Designing a minibinder for a Kocuria metallo-endopeptidase

A tryptophan, with its broad indole ring, sits on a strand at the site addressed here, along with a tyrosine and loops bearing leucine, proline and histidine. The target is an ImmA/IrrE family metallo-endopeptidase from Kocuria, possibly a single domain of it, and the binder is a helical minibinder of 74 residues. Every structure and every change in binding below comes from a computer model, not from measurement.

Target sequence: MFGPWAITHERGIEVIRLPLRHLSGYTDGRRIWLDQHLTATEARCTLTHELIHLARGHDQHQPPAVEDRVRADTARLLVPWAAITAQAGSQLNTWHLA

Starting binder: MSESLRERMDREAERELSKDLRDAIGDIRSLRRQGRTEDARQLLAAFQGLYERHKDILAGNPRVVREFKAVVAA

Predicted starting complex, target first:
């Protein structure tokens, strides 16, 4: 199972929990801010999203296509592989089109 | 009279950046009201960087720019 909290500890990435009311998470490329009111599940998702941005050298603003890719990669790391494989298997295969 | 692809992309970018900046303004003000002055300062510094990198796009929303500058000056 993907563990974003373990990555922050291993890499020495500072995660700052604040009582935010509008932002869920944010990274400046060095640190990550998270809303302290997020549930454990929401925090895992948000932290994973910000870690992907940080690993890719993004600032917090990215074009929609880049954000869609980050969201998809976040889901891929956090959603069970079987669910991802079943979704991919619904796509057409050339050797099944005859 | 149809909007070009570039015009649509510029408008969408402005909308997204304006939302990010409005959210940050709200959180900076909320942190200040809670007495969390250093937390507010660090968040402001991060969003000053965002503003500087994208100020040409953000110029399309002068209201949000004025609000952000007011937060910086306070």

Each design makes its swaps in the reference, meaning the best binder so far, and is compared with it. The starting binder is the first reference.

1. Problem: How does D27Y affect this binder compared with the reference? Solution: It probably underperforms by a wide margin. Asp27, in the binder's first helix, rests against target Leu20 and His22 and hydrogen-bonds to the backbone of Arg21, His22 and Leu23. With tyrosine there, the model cannot place the binder reliably. A compact carboxylate is well suited to accepting bonds from a loop's backbone amides, and a large phenol presumably cannot do the same job.

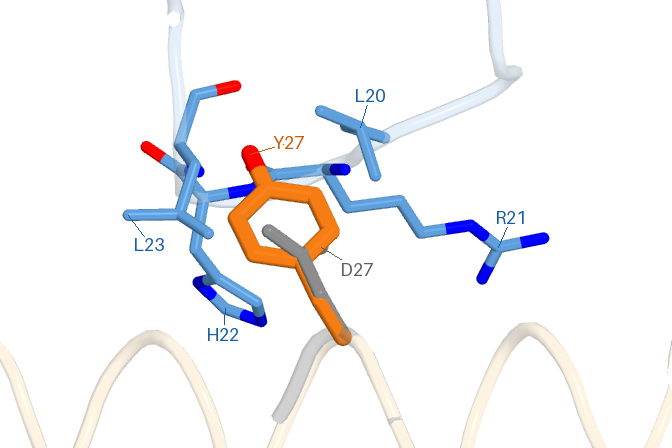
D27Y, laid onto the earlier pose, beside target Leu20, Arg21, His22 and Leu23, with the old side chain gray, the new one orange and the target's residues blue. Here and below, any dashes link polar atoms that lie close in one sampled model; the text counts only contacts that most of the models share.

2. Problem: With E16F, is binding to the target tightened or loosened? Solution: Loosened, going by the prediction. Glu16, in the binder's first helix, only grazes target His61, Gln62 and Pro64. Phenylalanine settles against His61, but binder His54 loses its hydrogen bond to target Asp59. The added ring contact apparently does not pay for what changes around it, and Glu16 stays.

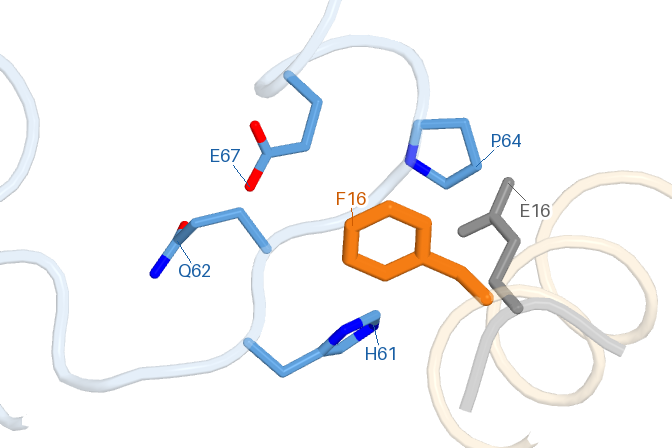
E16F with target His61, Gln62, Pro64 and Glu67.

3. Problem: Is the D27N variant an improvement or a regression in binding? Solution: A large predicted regression. Where binder Asp27 holds the backbone of target Arg21 to Leu23, asparagine yields no dependable pose. The two side chains are almost the same size, so bulk is an unlikely cause. The loop seems to need the negative charge, or two accepting oxygens, and an amide offers neither.

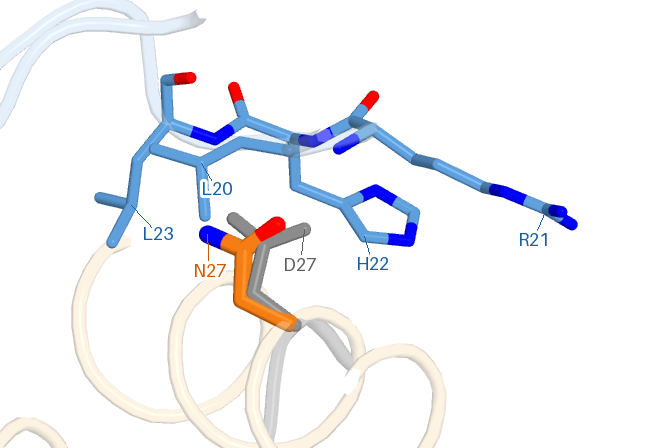
D27N, laid onto the earlier pose, with target Leu20, Arg21, His22 and Leu23.

4. Problem: How do F47M and R53Q together affect the binder? Solution: The design probably matches the reference. Both swaps lie in the binder's second helix. Phe47 lies against target Leu23 and Tyr26, while methionine keeps only Tyr26. Arg53 forms a salt bridge with target Asp59, which glutamine exchanges for a hydrogen bond. Neither the ring nor the salt bridge looks indispensable, although opposing effects could cancel. The reference is unchanged.

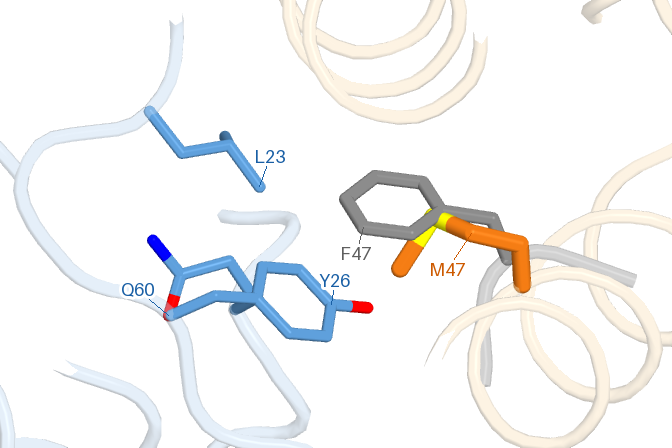
F47M with target Leu23, Tyr26 and Gln60.

5. Problem: Does A46F tighten or loosen binding? Solution: It loosens it greatly, in the model. Ala46, in the binder's second helix, tucks against target Tyr26 and Trp33. Phenylalanine reaches Tyr26, Thr27 and Asp28 but leaves Trp33. The binder's first helix gains contacts with target Pro19, Arg21 and Pro64, yet binder Phe47 comes off Tyr26, and both the Arg53 salt bridge and the His54 hydrogen bond to target Asp59 disappear. The ring seems too big for this spot, displacing the helix that carries it.

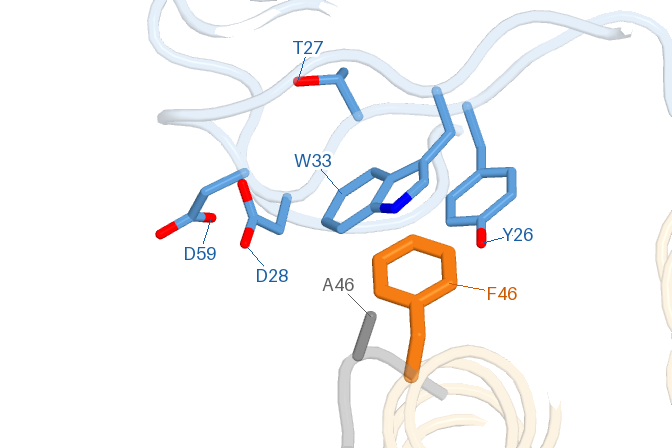
A46F with target Tyr26, Thr27, Asp28, Trp33 and Asp59.

6. Problem: Is the variant with E16N and D27R an improvement or a regression? Solution: A regression in predicted binding. The binder adopts a different pose. Its Asn16 now meets target Met1 and Phe2, far along the chain from the His61 region, and its Arg27 merely brushes target Thr85, Gly89 and Leu92. The backbone bonds made by Asp27 are gone. Reversing that charge is a plausible cause, though the two swaps cannot be separated here.

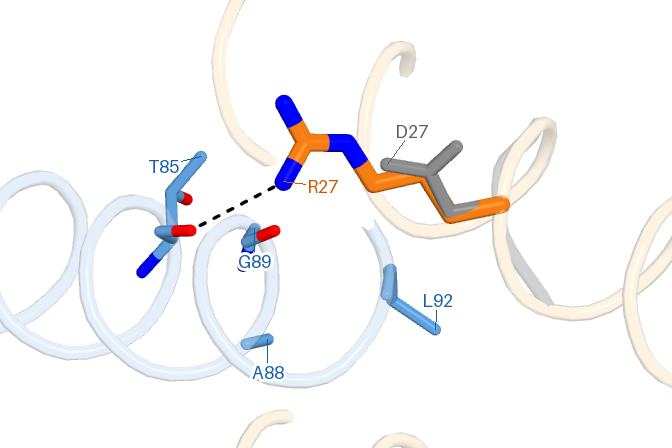
D27R with target Thr85, Ala88, Gly89 and Leu92, the old binder laid onto the new pose.

7. Problem: How does L31Y compare with the reference? Solution: It probably falls far short. Leu31, one helical turn beyond Asp27 on the binder, makes a nonpolar contact with target Pro19. The tyrosine variant has no trustworthy placement. Although aromatic rings often stack well on proline, this one may be too long and rigid for the space that leucine fills.

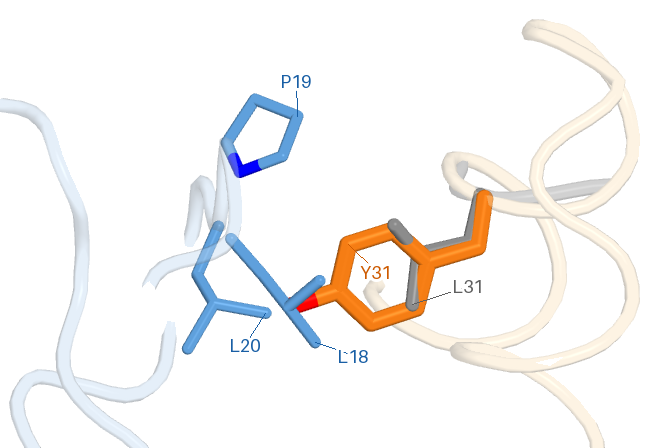
L31Y, laid onto the earlier pose, with target Leu18, Pro19 and Leu20.

8. Problem: With E16I and D39W, is binding tightened or loosened? Solution: Much loosened, by the look of the prediction. In the reference, binder Glu16 skims the region around target His61, and Asp39, in the second helix, touches target Leu18. Tryptophan might seem a natural partner for leucine, but the model finds no convincing complex. Both swaps replace an acid with a hydrophobic group, and either or both could be responsible.

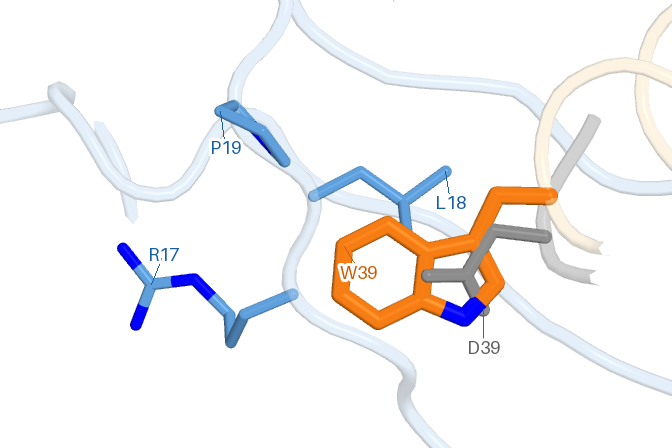
D39W with target Arg17, Leu18 and Pro19.

9. Problem: Do A13I and A24Q amount to an improvement or a regression? Solution: A regression, as computed. These first-helix alanines of the binder lightly touch target His61 and Leu23, respectively. After the swaps the binder docks differently, with Ile13 against target Asp73 and Leu77, and Gln24 just reaching target Trp81 and Trp95. A slight contact need not mean spare room, and one or both positions may have to stay small.

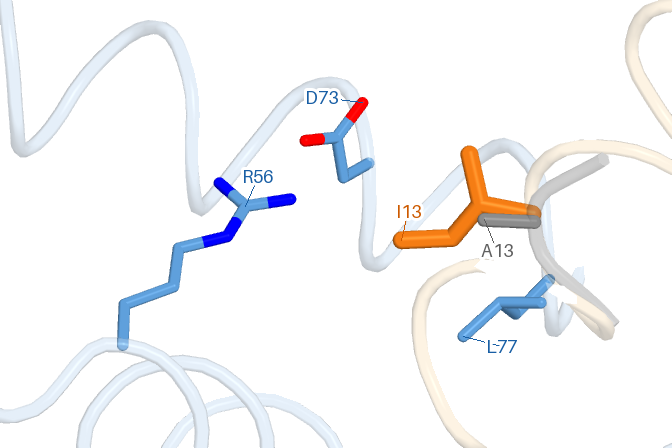
A13I with target Arg56, Asp73 and Leu77, the old binder laid onto the new pose.

10. Problem: How does E16K affect the binder? Solution: It probably outperforms the reference. Binder Glu16 makes only glancing contact with target His61, Gln62 and Pro64, whereas lysine lies against target Glu67. Putting a positive charge near that acid, in place of a negative one, is a reasonable explanation, although no salt bridge is identified. E16K is carried forward in the new reference.

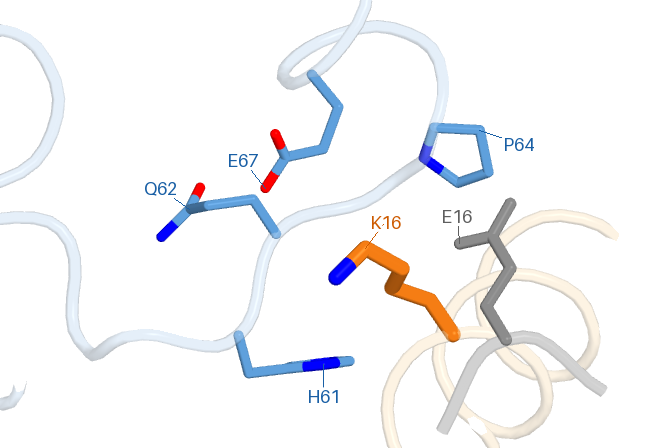
E16K with target His61, Gln62, Pro64 and Glu67.

11. Problem: Do R36W and L43Y tighten or loosen binding? Solution: They are predicted to loosen it sharply. Arg36, in the loop between the binder's helices, leans on target Pro19, and Leu43, in the second helix, fits against target Leu23 and Trp33. With aromatics at both positions, no reliable pose emerges. Crowding is a possible reason, but the loss cannot be assigned to one swap.

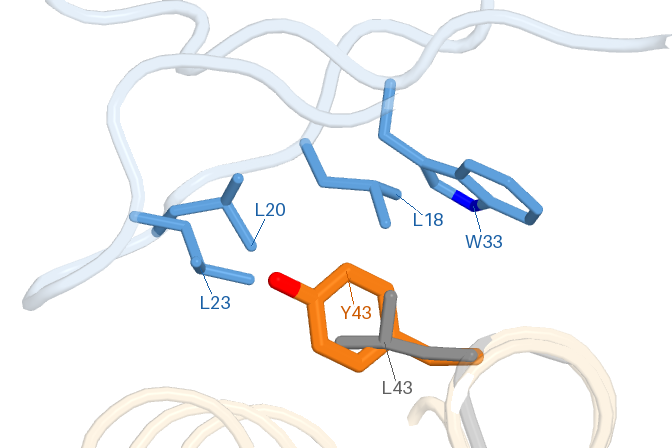
L43Y, laid onto the earlier pose, with target Leu18, Leu20, Leu23 and Trp33.

12. Problem: Is K16L an improvement or a regression? Solution: A steep regression in modelled binding. Binder Lys16 contacts target Glu67, while leucine turns to His61 and Pro64, and binder Leu31 loses a contact with target Leu18. As with phenylalanine, a hydrophobic side chain here finds something to touch and still fares worse. The position appears to prefer a charged residue, especially a positive one, so Lys16 stays.

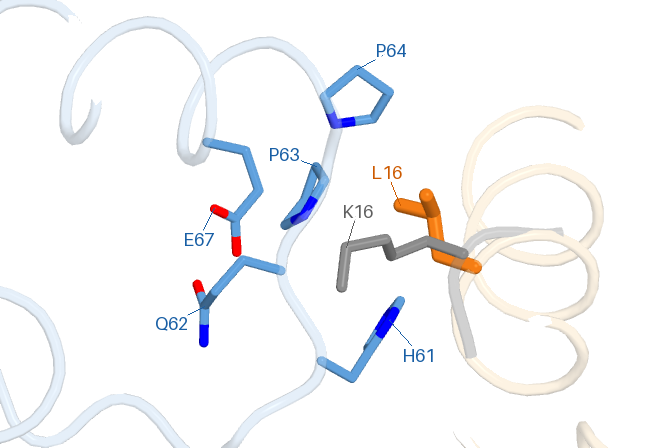
K16L with target His61, Gln62, Pro63, Pro64 and Glu67.

13. Problem: How does the F47W variant compare with the reference? Solution: It probably does far worse. Binder Phe47 packs against target Leu23 and Tyr26, and with tryptophan the model cannot settle on a binding mode. Methionine was tolerated here alongside R53Q, which suggests that the space takes a medium-sized hydrophobic group but not a double ring.

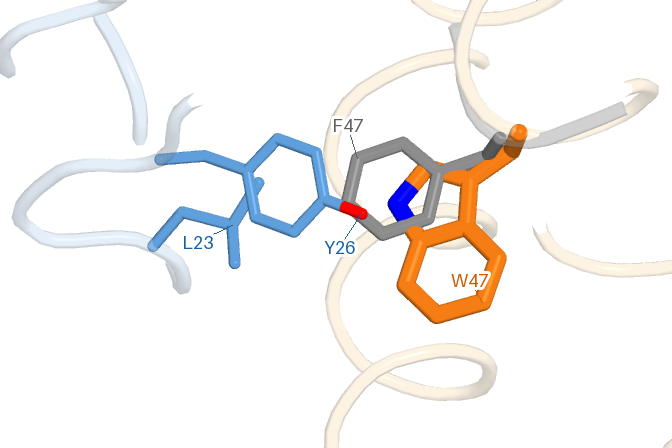
F47W, laid onto the earlier pose, with target Leu23 and Tyr26.

14. Problem: With D20L and L50M, is binding tightened or loosened? Solution: Tightened, by the look of the prediction. Asp20, in the binder's first helix, hardly reaches target Leu23 and Gln60, whereas leucine packs against Tyr26 and Gln60. In the second helix, Leu50 rests on target Gln60, and methionine only brushes that residue and Tyr26. Binder Ala13 and Lys16 gain contact with target His61 as binder His54 loses it. Replacing an acid with a nonpolar group beside the tyrosine ring is an appealing explanation, but neither swap is tested alone. Both enter the new reference.

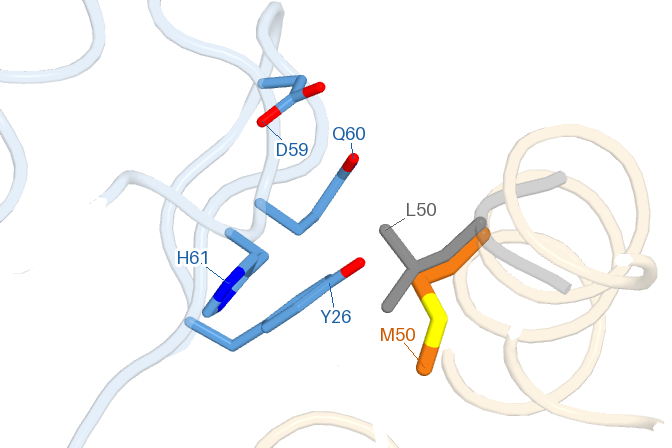
L50M with target Tyr26, Asp59, Gln60 and His61.

15. Problem: Is the variant with D27S and A46K an improvement or a regression? Solution: A major regression, the model predicts. Binder Asp27 still bonds to the backbone of target Arg21 to Leu23 in the reference, and Ala46 sits against target Trp33. The variant has no credible pose. Serine is short and uncharged, and lysine is much longer than alanine, so either swap could upset the fit.

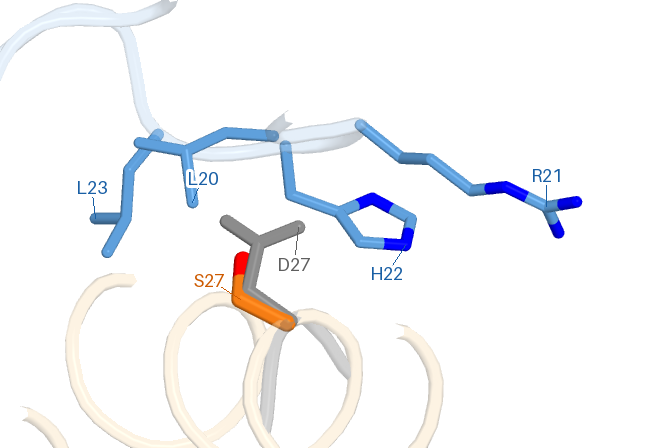
D27S, laid onto the earlier pose, with target Leu20, Arg21, His22 and Leu23.

16. Problem: How does L20W affect this binder? Solution: It probably underperforms the reference. Tryptophan at binder position 20 touches the same target residues as leucine, Tyr26 and Gln60. Binder Leu43 gains contact with target Leu23, while binder Lys16 comes away from target His61. The larger ring may nudge the binder without finding new partners of its own, though these contacts do not fully explain the drop. The binder keeps Leu20.

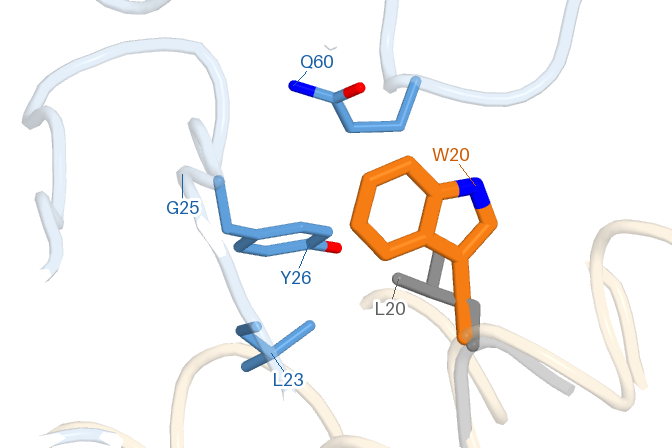
L20W with target Leu23, Gly25, Tyr26 and Gln60.

17. Problem: Do D27L and R53Q tighten or loosen binding? Solution: They loosen it a great deal, as modelled, leaving no reliable pose. Leucine resembles binder Asp27 in shape, but its side chain cannot hydrogen-bond to the backbone of target Arg21 to Leu23. Binder Arg53 now only grazes target Tyr26, and glutamine was tolerated there in an earlier pair. D27L is therefore the likelier cause, although it is not isolated.

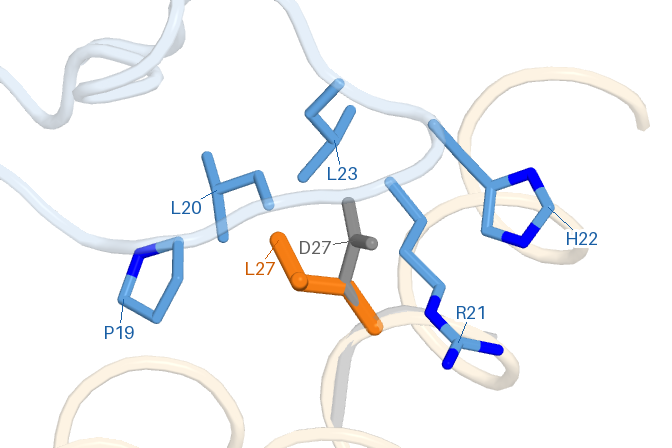
D27L, laid onto the earlier pose, with target Pro19, Leu20, Arg21, His22 and Leu23.

18. Problem: Is A46K on its own an improvement or a regression? Solution: A large regression in predicted binding. Binder Ala46 presents just a methyl group to target Trp33, and lysine leaves the model without a convincing complex. Since phenylalanine also fares badly, lack of room is the simplest inference. This swap alone could account for the result of design 15, which therefore says little about serine at position 27.

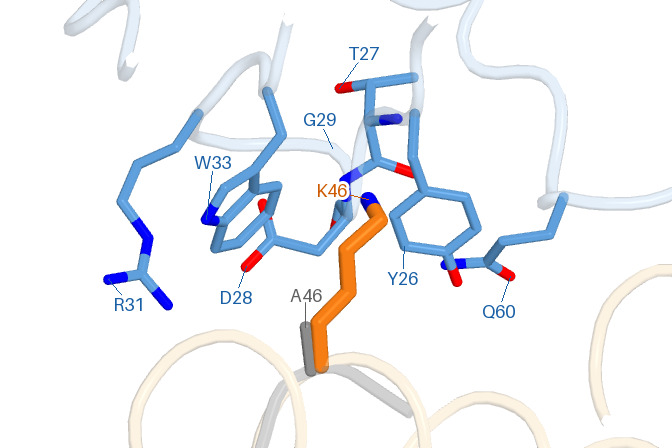
A46K, laid onto the earlier pose, with target Tyr26, Thr27, Asp28, Gly29, Arg31, Trp33 and Gln60.

The best binder overall is design 14, which carries E16K, D20L and L50M. Its predicted binding is far better than that of the starting binder, and its interface is modelled with confidence.

Final binder: MSESLRERMDREAERKLSKLLRDAIGDIRSLRRQGRTEDARQLLAAFQGMYERHKDILAGNPRVVREFKAVVAA

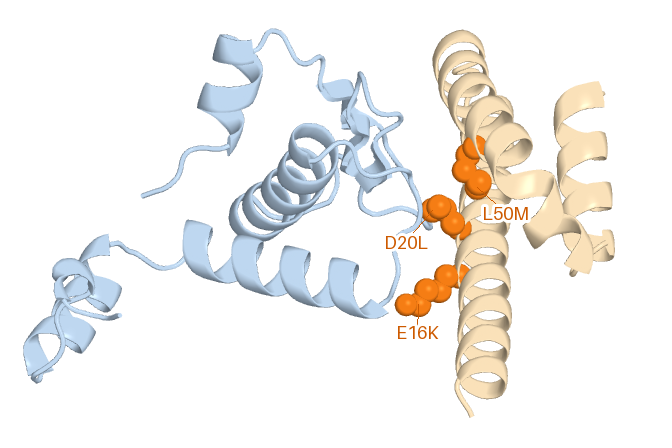
The whole final complex, with the target pale blue, the binder pale orange and the side chains that differ from the start shown as orange spheres.

Above all, the predictions favor an aspartate at binder position 27, hydrogen-bonded to the backbone of target Arg21, His22 and Leu23. Even asparagine is a poor substitute. Around it they favor nonpolar side chains of modest size: binder Leu31 against target Leu18 and Pro19, Leu43 and a small Ala46 against target Trp33, and Phe47 against target Leu23 and Tyr26. Binder Leu20, on target Tyr26 and Gln60, is favored in combination with Met50.

At binder position 16, the predictions prefer lysine, which first meets target Glu67 and in the final model joins binder Ala13 and Leu17 against target His61. The salt bridge from binder Arg53 to target Asp59 appears dispensable, since the final design lacks it. The things to avoid are removing the carboxylate at binder position 27, putting a hydrophobic residue at 16, lengthening the side chain at 46, and placing larger rings at 20, 31 or 47.